# Antibody replacements along the strands of HP0420

The starting design is an antibody Fv set against the strands of a bacterial target, the hot dog fold protein HP0420 (also annotated as methylthioribose-1-phosphate isomerase). All structures and effects here are predicted, and none is measured.

Target sequence: MELNTHLNISTSLCGKVVKLAEGYAEVLLHTTNQMRADTQGLVHGGFVFGAADFAAMSAVNDPHVVLGSSTSKFLAPLRVSDVVLLKAKVVAEKGKKREVAVEAFVKDKLVFEGSFVTFVLDSHILGDNK

Starting design: VH: EVQLVESGGGLVQPGGSLRLSCAASEFTVEYRIISWVRQAPGKGLEWVSVIGRGGRTLYADSVKGRFTISRDNSKNTLYLQMNSLRAEDTGVYYCARQLLRGLGYWGQGTLVTVSS VL: DIQMTQSPSSLSASVGDRVTITCQASQDIDDKLNWYQQKPGKAPKLLIFDADLLVTGVPSRFSASGSGTDFTFTISSLQPEDIATYYCHQTLGNPWTFGQGTRLEIK

Predicted structure:
């Protein structure tokens, strides 16, 4: 199965898809010094959120998927040089709406969970004529 | 696949005690929100108790002070300790793992009968 | 506690019929209501999140709607395998509470 969305995403900042199936994706994020929030090596939560969103979009895997809303819980801190495995599963739908559950793990410890409400549009959100 | 298997049900006299177990596979109980839900014979579903990721617990008023939910992370197992049992505690007891905002994964249940 | 009242308590319908079950909350619960199916001798199965969001893999003949205090669950064309008891379940406030159930039979 090929990835059909977010093909130009920064894999260094948002992670890389390492497993893809219908309604399911896994993303691997290696945290780096660019992601640190302070001198002690704490990783800014925005980077695990960004990787989680990418995993959710990849699980839907439609060229016109967009994020509408999300809820997130940051369950443990991340440090530079952590290896984060994000698992995304499409769990519900209505019409063009898809809700995706995402969990993130470091060494099998749950560090993040979120719900991502996505929409599959008929065309690119920025429009084809602009 | 996610599985939950309840055990420990049986016949017990009023005032007695029983401990139910819920063995989990394909996920770690430590990191999940898991509930006990019961169903009296021929009746509807009643939420009993929940344990959260951080170990916070909540109980239905009908069981508060008598029932204790806990988990043993080394055995990947959830427990419901039921003390001071009453006839109205009779029913099938399910453990159920939360999926988003609903109870998405259920065990098959274990029967508890409280009778003289 | 938030009370959930289902109607009807039971109903019979023929294969192919449209079936409607209602659920009423004792207070405004926004869209925080789920629907479960319980087949005889089996554990409940979650069908619908948050009033109208269908769980992946659940057949499209199932749908639901509502917000506030009044909620509706619909089977657009009843199938023999839909024989079950259906429960609504509010998730706004603790304790989470279920409706008393609606037993559905085939004529």
């Amino acid at each position: 199965m090929e990835l059909n969305t977010h093909l130009n995403i920064s894999t260094s900042l948002c992670g890389k898809v390492v497993k893809l199936a219908e309604g399911y994706a896994e993303v691997l994020l290696h945290t780096t010094n660019q992601m640190r929030a302070d001198t002690q090596g704490l990783v800014h939560g925005g980077f695990v959120f960004g990787a989680a969103d990418f995993a959710a979009m990849s699980a839907v895997n439609d060229p016109h998927v967009v994020l509408g809303s999300s809820t997130s819980k940051f369950l443990a801190p991340l440090r530079v040089s952590d290896v984060v495995l994000l698992k995304a599963k499409v769990v519900a739908e209505k019409g063009k709406k898809r809700e995706v559950a995402v969990e993130a793990f470091v060494k099998d410890k749950l560090v993040f969970e979120g719900s991502f409400v996505t929409f599959v549009l008929d065309s690119h959100i920025l429009g084809d004529n602009k | 696949e996610v599985q939950l298997v309840e055990s420990g049900g049986g016949l017990v006299q009023p005032g007695g005690s029983l401990r139910l177990s819920c063995a989990a596979s394909e996920f770690t109980v430590e990191y999940r929100i898991i509930s006990w839900v019961r169903q009296a014979p021929g009746k509807g579903l009643e939420w009993v108790s929940v344990i959260g990721r951080g170990g916070r617990t909540l109980y239905a008023d009908s069981v508060k002070g008598r029932f204790t939910i806990s988990r043993d992370n080394s055995k990947n197992t959830l427990y419901l300790q039921m003390n001071s049992l009453r006839a109205e505690d009779t029913g099938v007891y399910y453990c159920a793992r939360q999926l988003l905002r609903g109870l998405g994964y259920w065990g098959q249940g274990t029967l508890v009968t409280v009778s003289s | 506690d938030i009370q959930m009242t289902q109607s009807p308590s039971s109903l019979s319908a023929s294969v192919g019929d449209r079936v409607t079950i209602t659920c009423q909350a004792s207070q405004d619960i926004d869209d925080k209501l789920n629907w479960y199916q319980q087949k005889p001798g089996k554990a409940p199965k979650l069908l619908i999140f948050d009033a109208d969001l269908l769980v992946t893999g659940v057949p499209s003949r199932f749908s639901a709607s509502g917000s506030g205090t009044d909620f509706t669950f619909t089977i657009s064309s009843l199938q023999p395998e839909d024989i079950a008891t259906y429960y609504c379940h509010q998730t706004l406030g603790n304790p989470w509470t279920f409706g008393q159930g609606t037993r559905l039979e085939i004529k």

Numbering is sequential along each chain. Binder residues carry HC (heavy chain) or LC (light chain), and all others are the target's.

LC L54 and LC T56 form backbone hydrogen bonds with E93 and V91, while HC L100 rests on V91, E99 and A101. Salt bridges join HC R32 to E103, HC R53 to E113, HC R101 to E99 and LC D52 to K94. Each mutant is built on, and compared with, the best design so far, called the reference.

## The strands and the D108 loop

Under R to Y at HC position 32 and L to M at LC position 53, predicted binding is better, and this mutant becomes the reference. The tyrosine trades a salt bridge to E103 for a hydrogen bond and packing against it. The flexible methionine keeps leucine's contact with K97 and adds A92 and E93. Either broader contact could explain the gain.

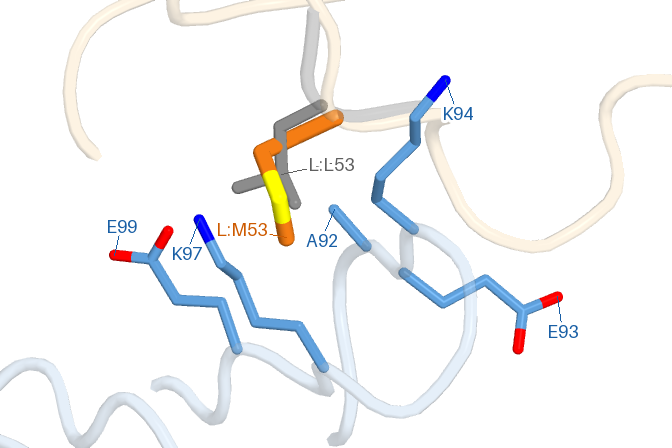
L to M at LC position 53 near target A92, E93 and K97, with the old side chain gray, the new one orange and the target blue. Each close-up shows one of several predicted models, with close polar atoms joined by dashes; the text goes by what most predictions agree on, which may be fewer bonds.

Replacing R with K at HC position 53, L with F at HC position 99 and L with G at LC position 54 leaves a much weaker predicted binder. The lysine keeps the E113 salt bridge but loses L75. The phenylalanine leans more fully on V91, and the glycine retains the backbone bond to E93. However, HC L100 loses E99 and A101, perhaps displaced by its bulkier neighbor.

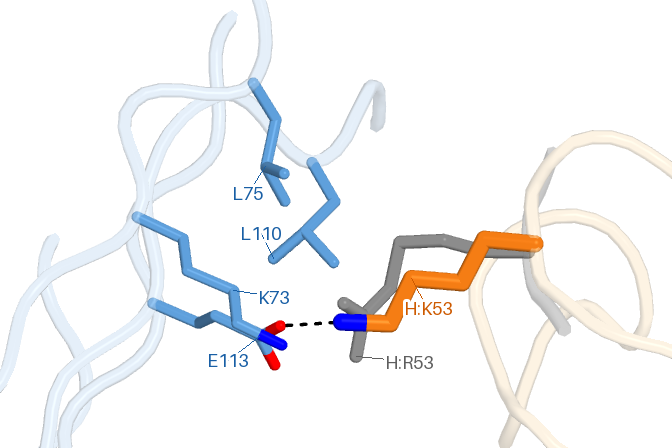
R to K at HC position 53, with target K73, L75, L110 and E113.

Calculations indicate that T to L at HC position 28 and Y to N at HC position 31 favor complex formation, and both are carried forward. The leucine packs against D108, where threonine had no steady contact. Asparagine gives up tyrosine's packing on K109 but keeps L110 and hydrogen-bonds to the backbone of D108 and L110. A small amide seems to suit this exposed backbone.

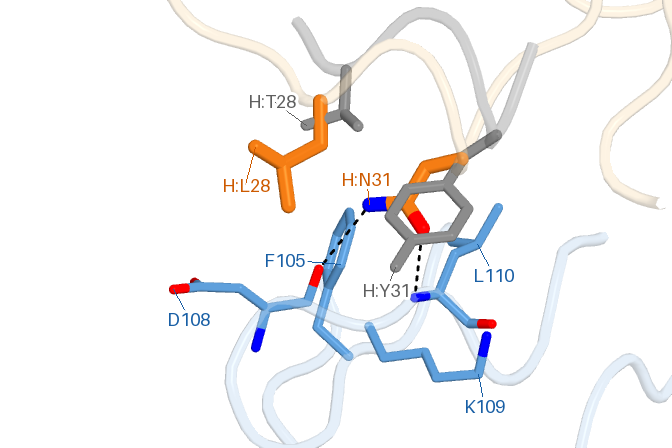
T to L at HC position 28 and Y to N at HC position 31, with target F105, D108, K109 and L110.

## Around V91 and the periphery

After G to Y at HC position 104, K to R at LC position 32 and V to I at LC position 55, modelled binding improves, giving a new reference. The tyrosine covers K89 and V91, which glycine did not reach, and isoleucine firms up valine's glancing contact with V91. LC position 32 stays clear of the target. Burying the hydrophobic V91 is a plausible source of the gain.

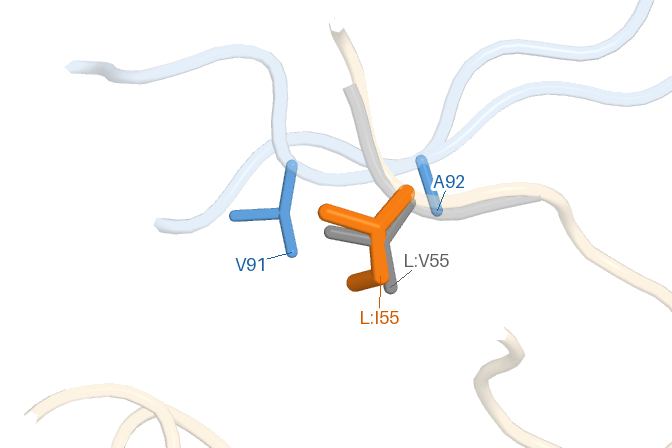
V to I at LC position 55, with target V91 and A92.

Changing R to S at HC position 56, I to V at LC position 29 and L to E at LC position 92 hardly alters predicted affinity, so the reference stays. None of these positions steadily touches the target, before or after.

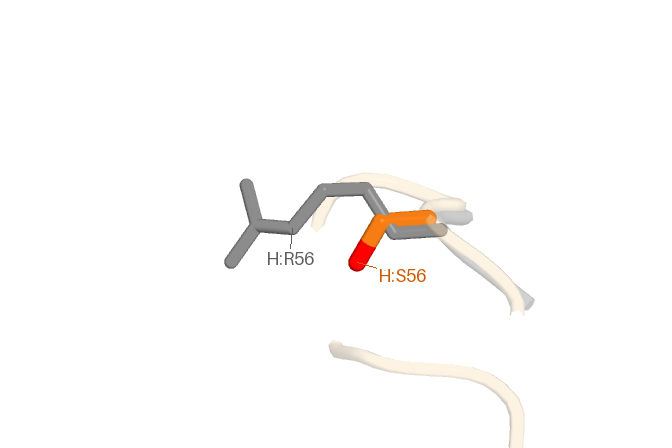
R to S at HC position 56, with no target residue close enough to draw.

Under R to S at HC position 101 and I to L at LC position 55, predicted binding is far worse. Serine loses arginine's marginal contact with E99. Leucine, branched differently from isoleucine, only grazes V91 and A92, and HC Y104 also leaves V91. Looser packing there may be responsible.

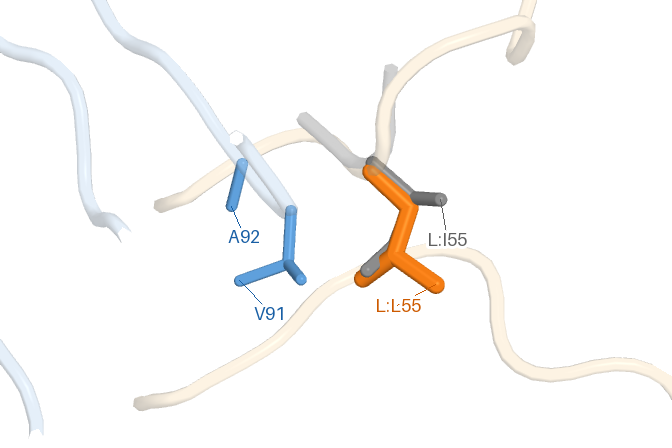
I to L at LC position 55, with target V91 and A92.

Combining Y to R at HC position 32, M to L at LC position 53 and I to L at LC position 55 leaves a far weaker predicted binder. The replaced residues contacted E103, V91 and the stretch from A92 to E99. The mutant cannot be placed reliably on the target, so its contacts offer no explanation.

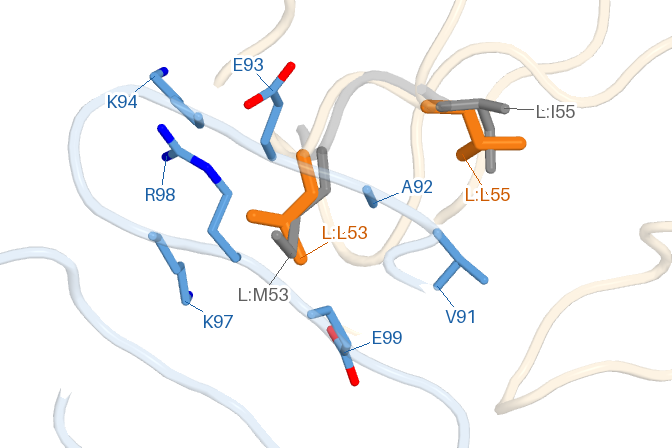
M to L at LC position 53 and I to L at LC position 55, with target V91 to K94 and K97 to E99.

## Around E99 and E103

Calculations indicate that L to G at HC position 100, F to I at LC position 49 and D to S at LC position 52 disfavor complex formation. Glycine forfeits leucine's packing on E99, A101 and S115. Isoleucine touches A92 where phenylalanine touched E99, and serine reduces the K94 salt bridge to a hydrogen bond. Both the lost packing and the lost charge may matter.

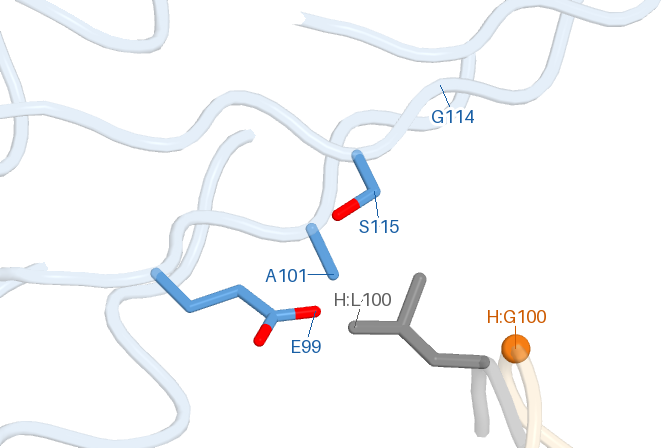
L to G at HC position 100, with target E99, A101, G114 and S115.

After G to D at HC position 54, Q to R at HC position 98 and G to A at HC position 102, computed binding improves, and the mutant becomes the reference. None of these positions contacts the target steadily, before or after. Yet HC R97 gains a salt bridge to E103, and LC D50 no longer sits near the like-charged E99. The effect is presumably indirect, perhaps through loop shape.

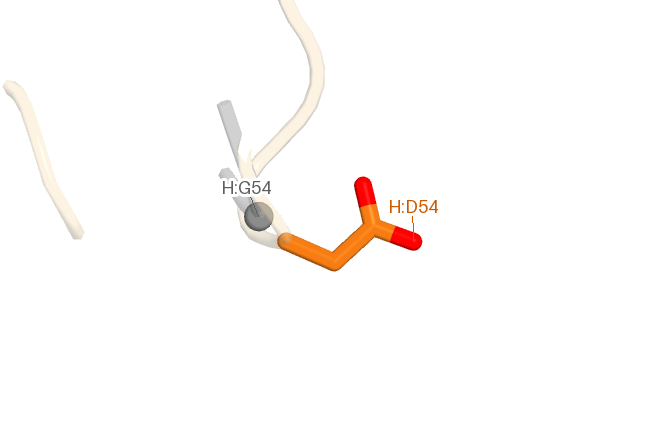
G to D at HC position 54, with no target residue close enough to draw.

Changing N to L at HC position 31, Y to N at HC position 32 and I to S at LC position 55 greatly decreases predicted affinity. Leucine packs against F105, K109 and L110, but its side chain cannot make asparagine's hydrogen bonds. The shorter HC N32 scarcely reaches E103, and serine only brushes V91. A new salt bridge from HC R101 to E99 apparently cannot compensate.

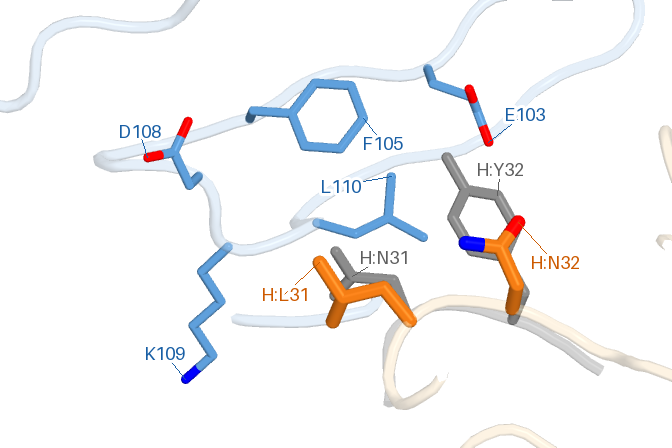
N to L at HC position 31 and Y to N at HC position 32, with target E103, F105 and D108 to L110.

Under F to H at LC position 49 and L to Y at LC position 54, predicted binding is worse. Histidine hydrogen-bonds to E99 instead of packing on it, while tyrosine keeps the E93 backbone bond and adds K94. The cost may lie elsewhere: LC D50 approaches E99 again, HC L99 loses K89 and LC M53 loses R98.

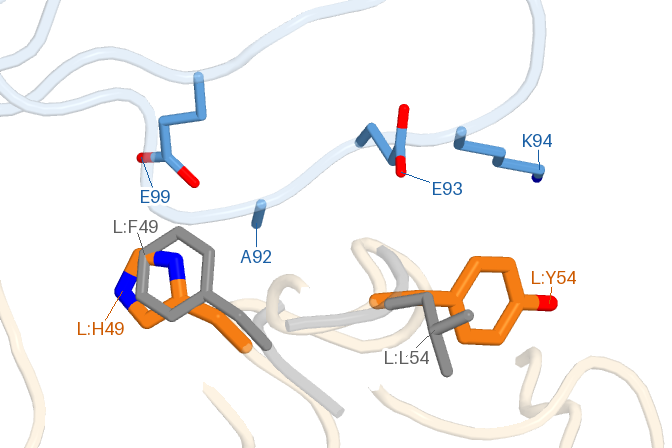
F to H at LC position 49 and L to Y at LC position 54, with target A92, E93, K94 and E99.

Replacing Y with W at HC position 32 and D with R at LC position 52 leaves a weaker predicted binder. Tryptophan packs against E103 and L110 but loses tyrosine's hydrogen bond. Arginine makes little contact with K94, where aspartate packed, plausibly because the positive charges repel.

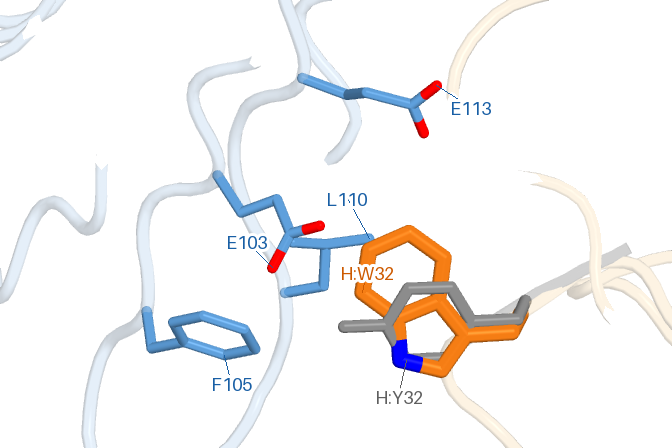
Y to W at HC position 32, with target E103, F105, L110 and E113.

Calculations indicate that L to N at HC position 100 and F to Y at LC position 49 disfavor complex formation. Asparagine hydrogen-bonds to E99 and keeps A101 but loses V91 and S115. Tyrosine keeps E99 and adds A92. HC Y104 and LC I55 also slip off V91, suggesting that a polar bond is poor payment for uncovering it.

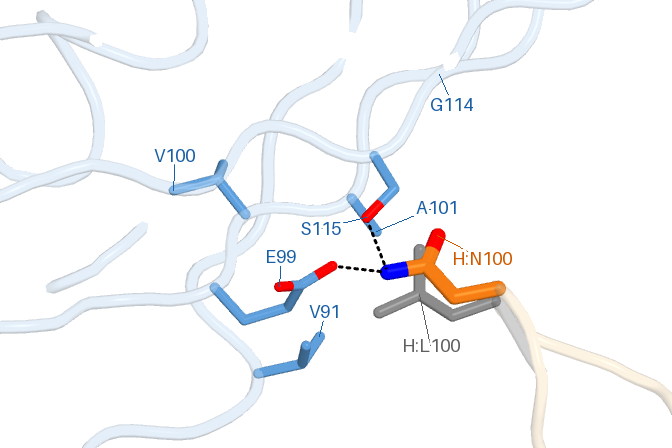
L to N at HC position 100, with target V91, E99 to A101, G114 and S115.

After Y to P at HC position 32, L to V at HC position 99 and I to L at LC position 55, modelled binding deteriorates sharply. Proline abandons E103, and the shorter valine loses K89 and only skims A101. Leucine still packs on V91 here, although LC T56 loses a hydrogen bond to that residue's backbone. The losses cannot be told apart.

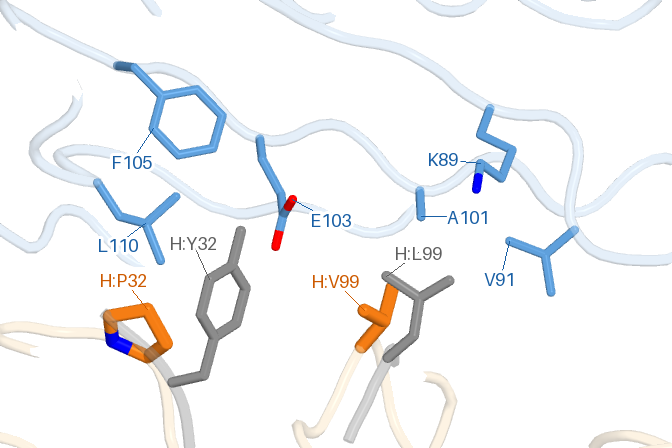
Y to P at HC position 32 and L to V at HC position 99, with target K89, V91, A101, E103, F105 and L110.

## What the target wants

The best design is the reference last updated at HC positions 54, 98 and 102. It is predicted to bind far better than the start, with a confidently modelled interface.

Final design: VH: EVQLVESGGGLVQPGGSLRLSCAASEFLVENYIISWVRQAPGKGLEWVSVIGRDGRTLYADSVKGRFTISRDNSKNTLYLQMNSLRAEDTGVYYCARRLLRALYYWGQGTLVTVSS VL: DIQMTQSPSSLSASVGDRVTITCQASQDIDDRLNWYQQKPGKAPKLLIFDADMLITGVPSRFSASGSGTDFTFTISSLQPEDIATYYCHQTLGNPWTFGQGTRLEIK

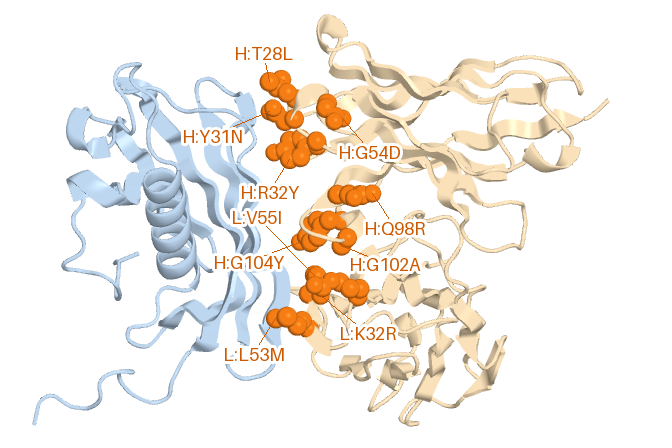
The final complex, with the target pale blue, the binder pale orange and side chains that differ from the start as orange spheres.

Replacements always came in groups, so single-position preferences are inferences. The predictions favor hydrophobic cover over V91, A101 and the stem of K89, supplied by HC L99, HC L100, HC Y104 and LC I55. Alongside, LC L54 and LC T56 bond to the target's backbone, LC M53 spreads from A92 to E99, LC F49 rests on E99 and LC D52 faces K94.

At E103, they favor a residue that both packs and hydrogen-bonds, HC Y32, with a positive partner in HC R97. Near the D108 loop, they favor the small amide of HC N31 with HC L28 packing beside it.

The predictions argue against shrinking HC L100 or making it polar, replacing HC Y32, putting leucine or serine at LC position 55, and placing like charges near K94 or E99.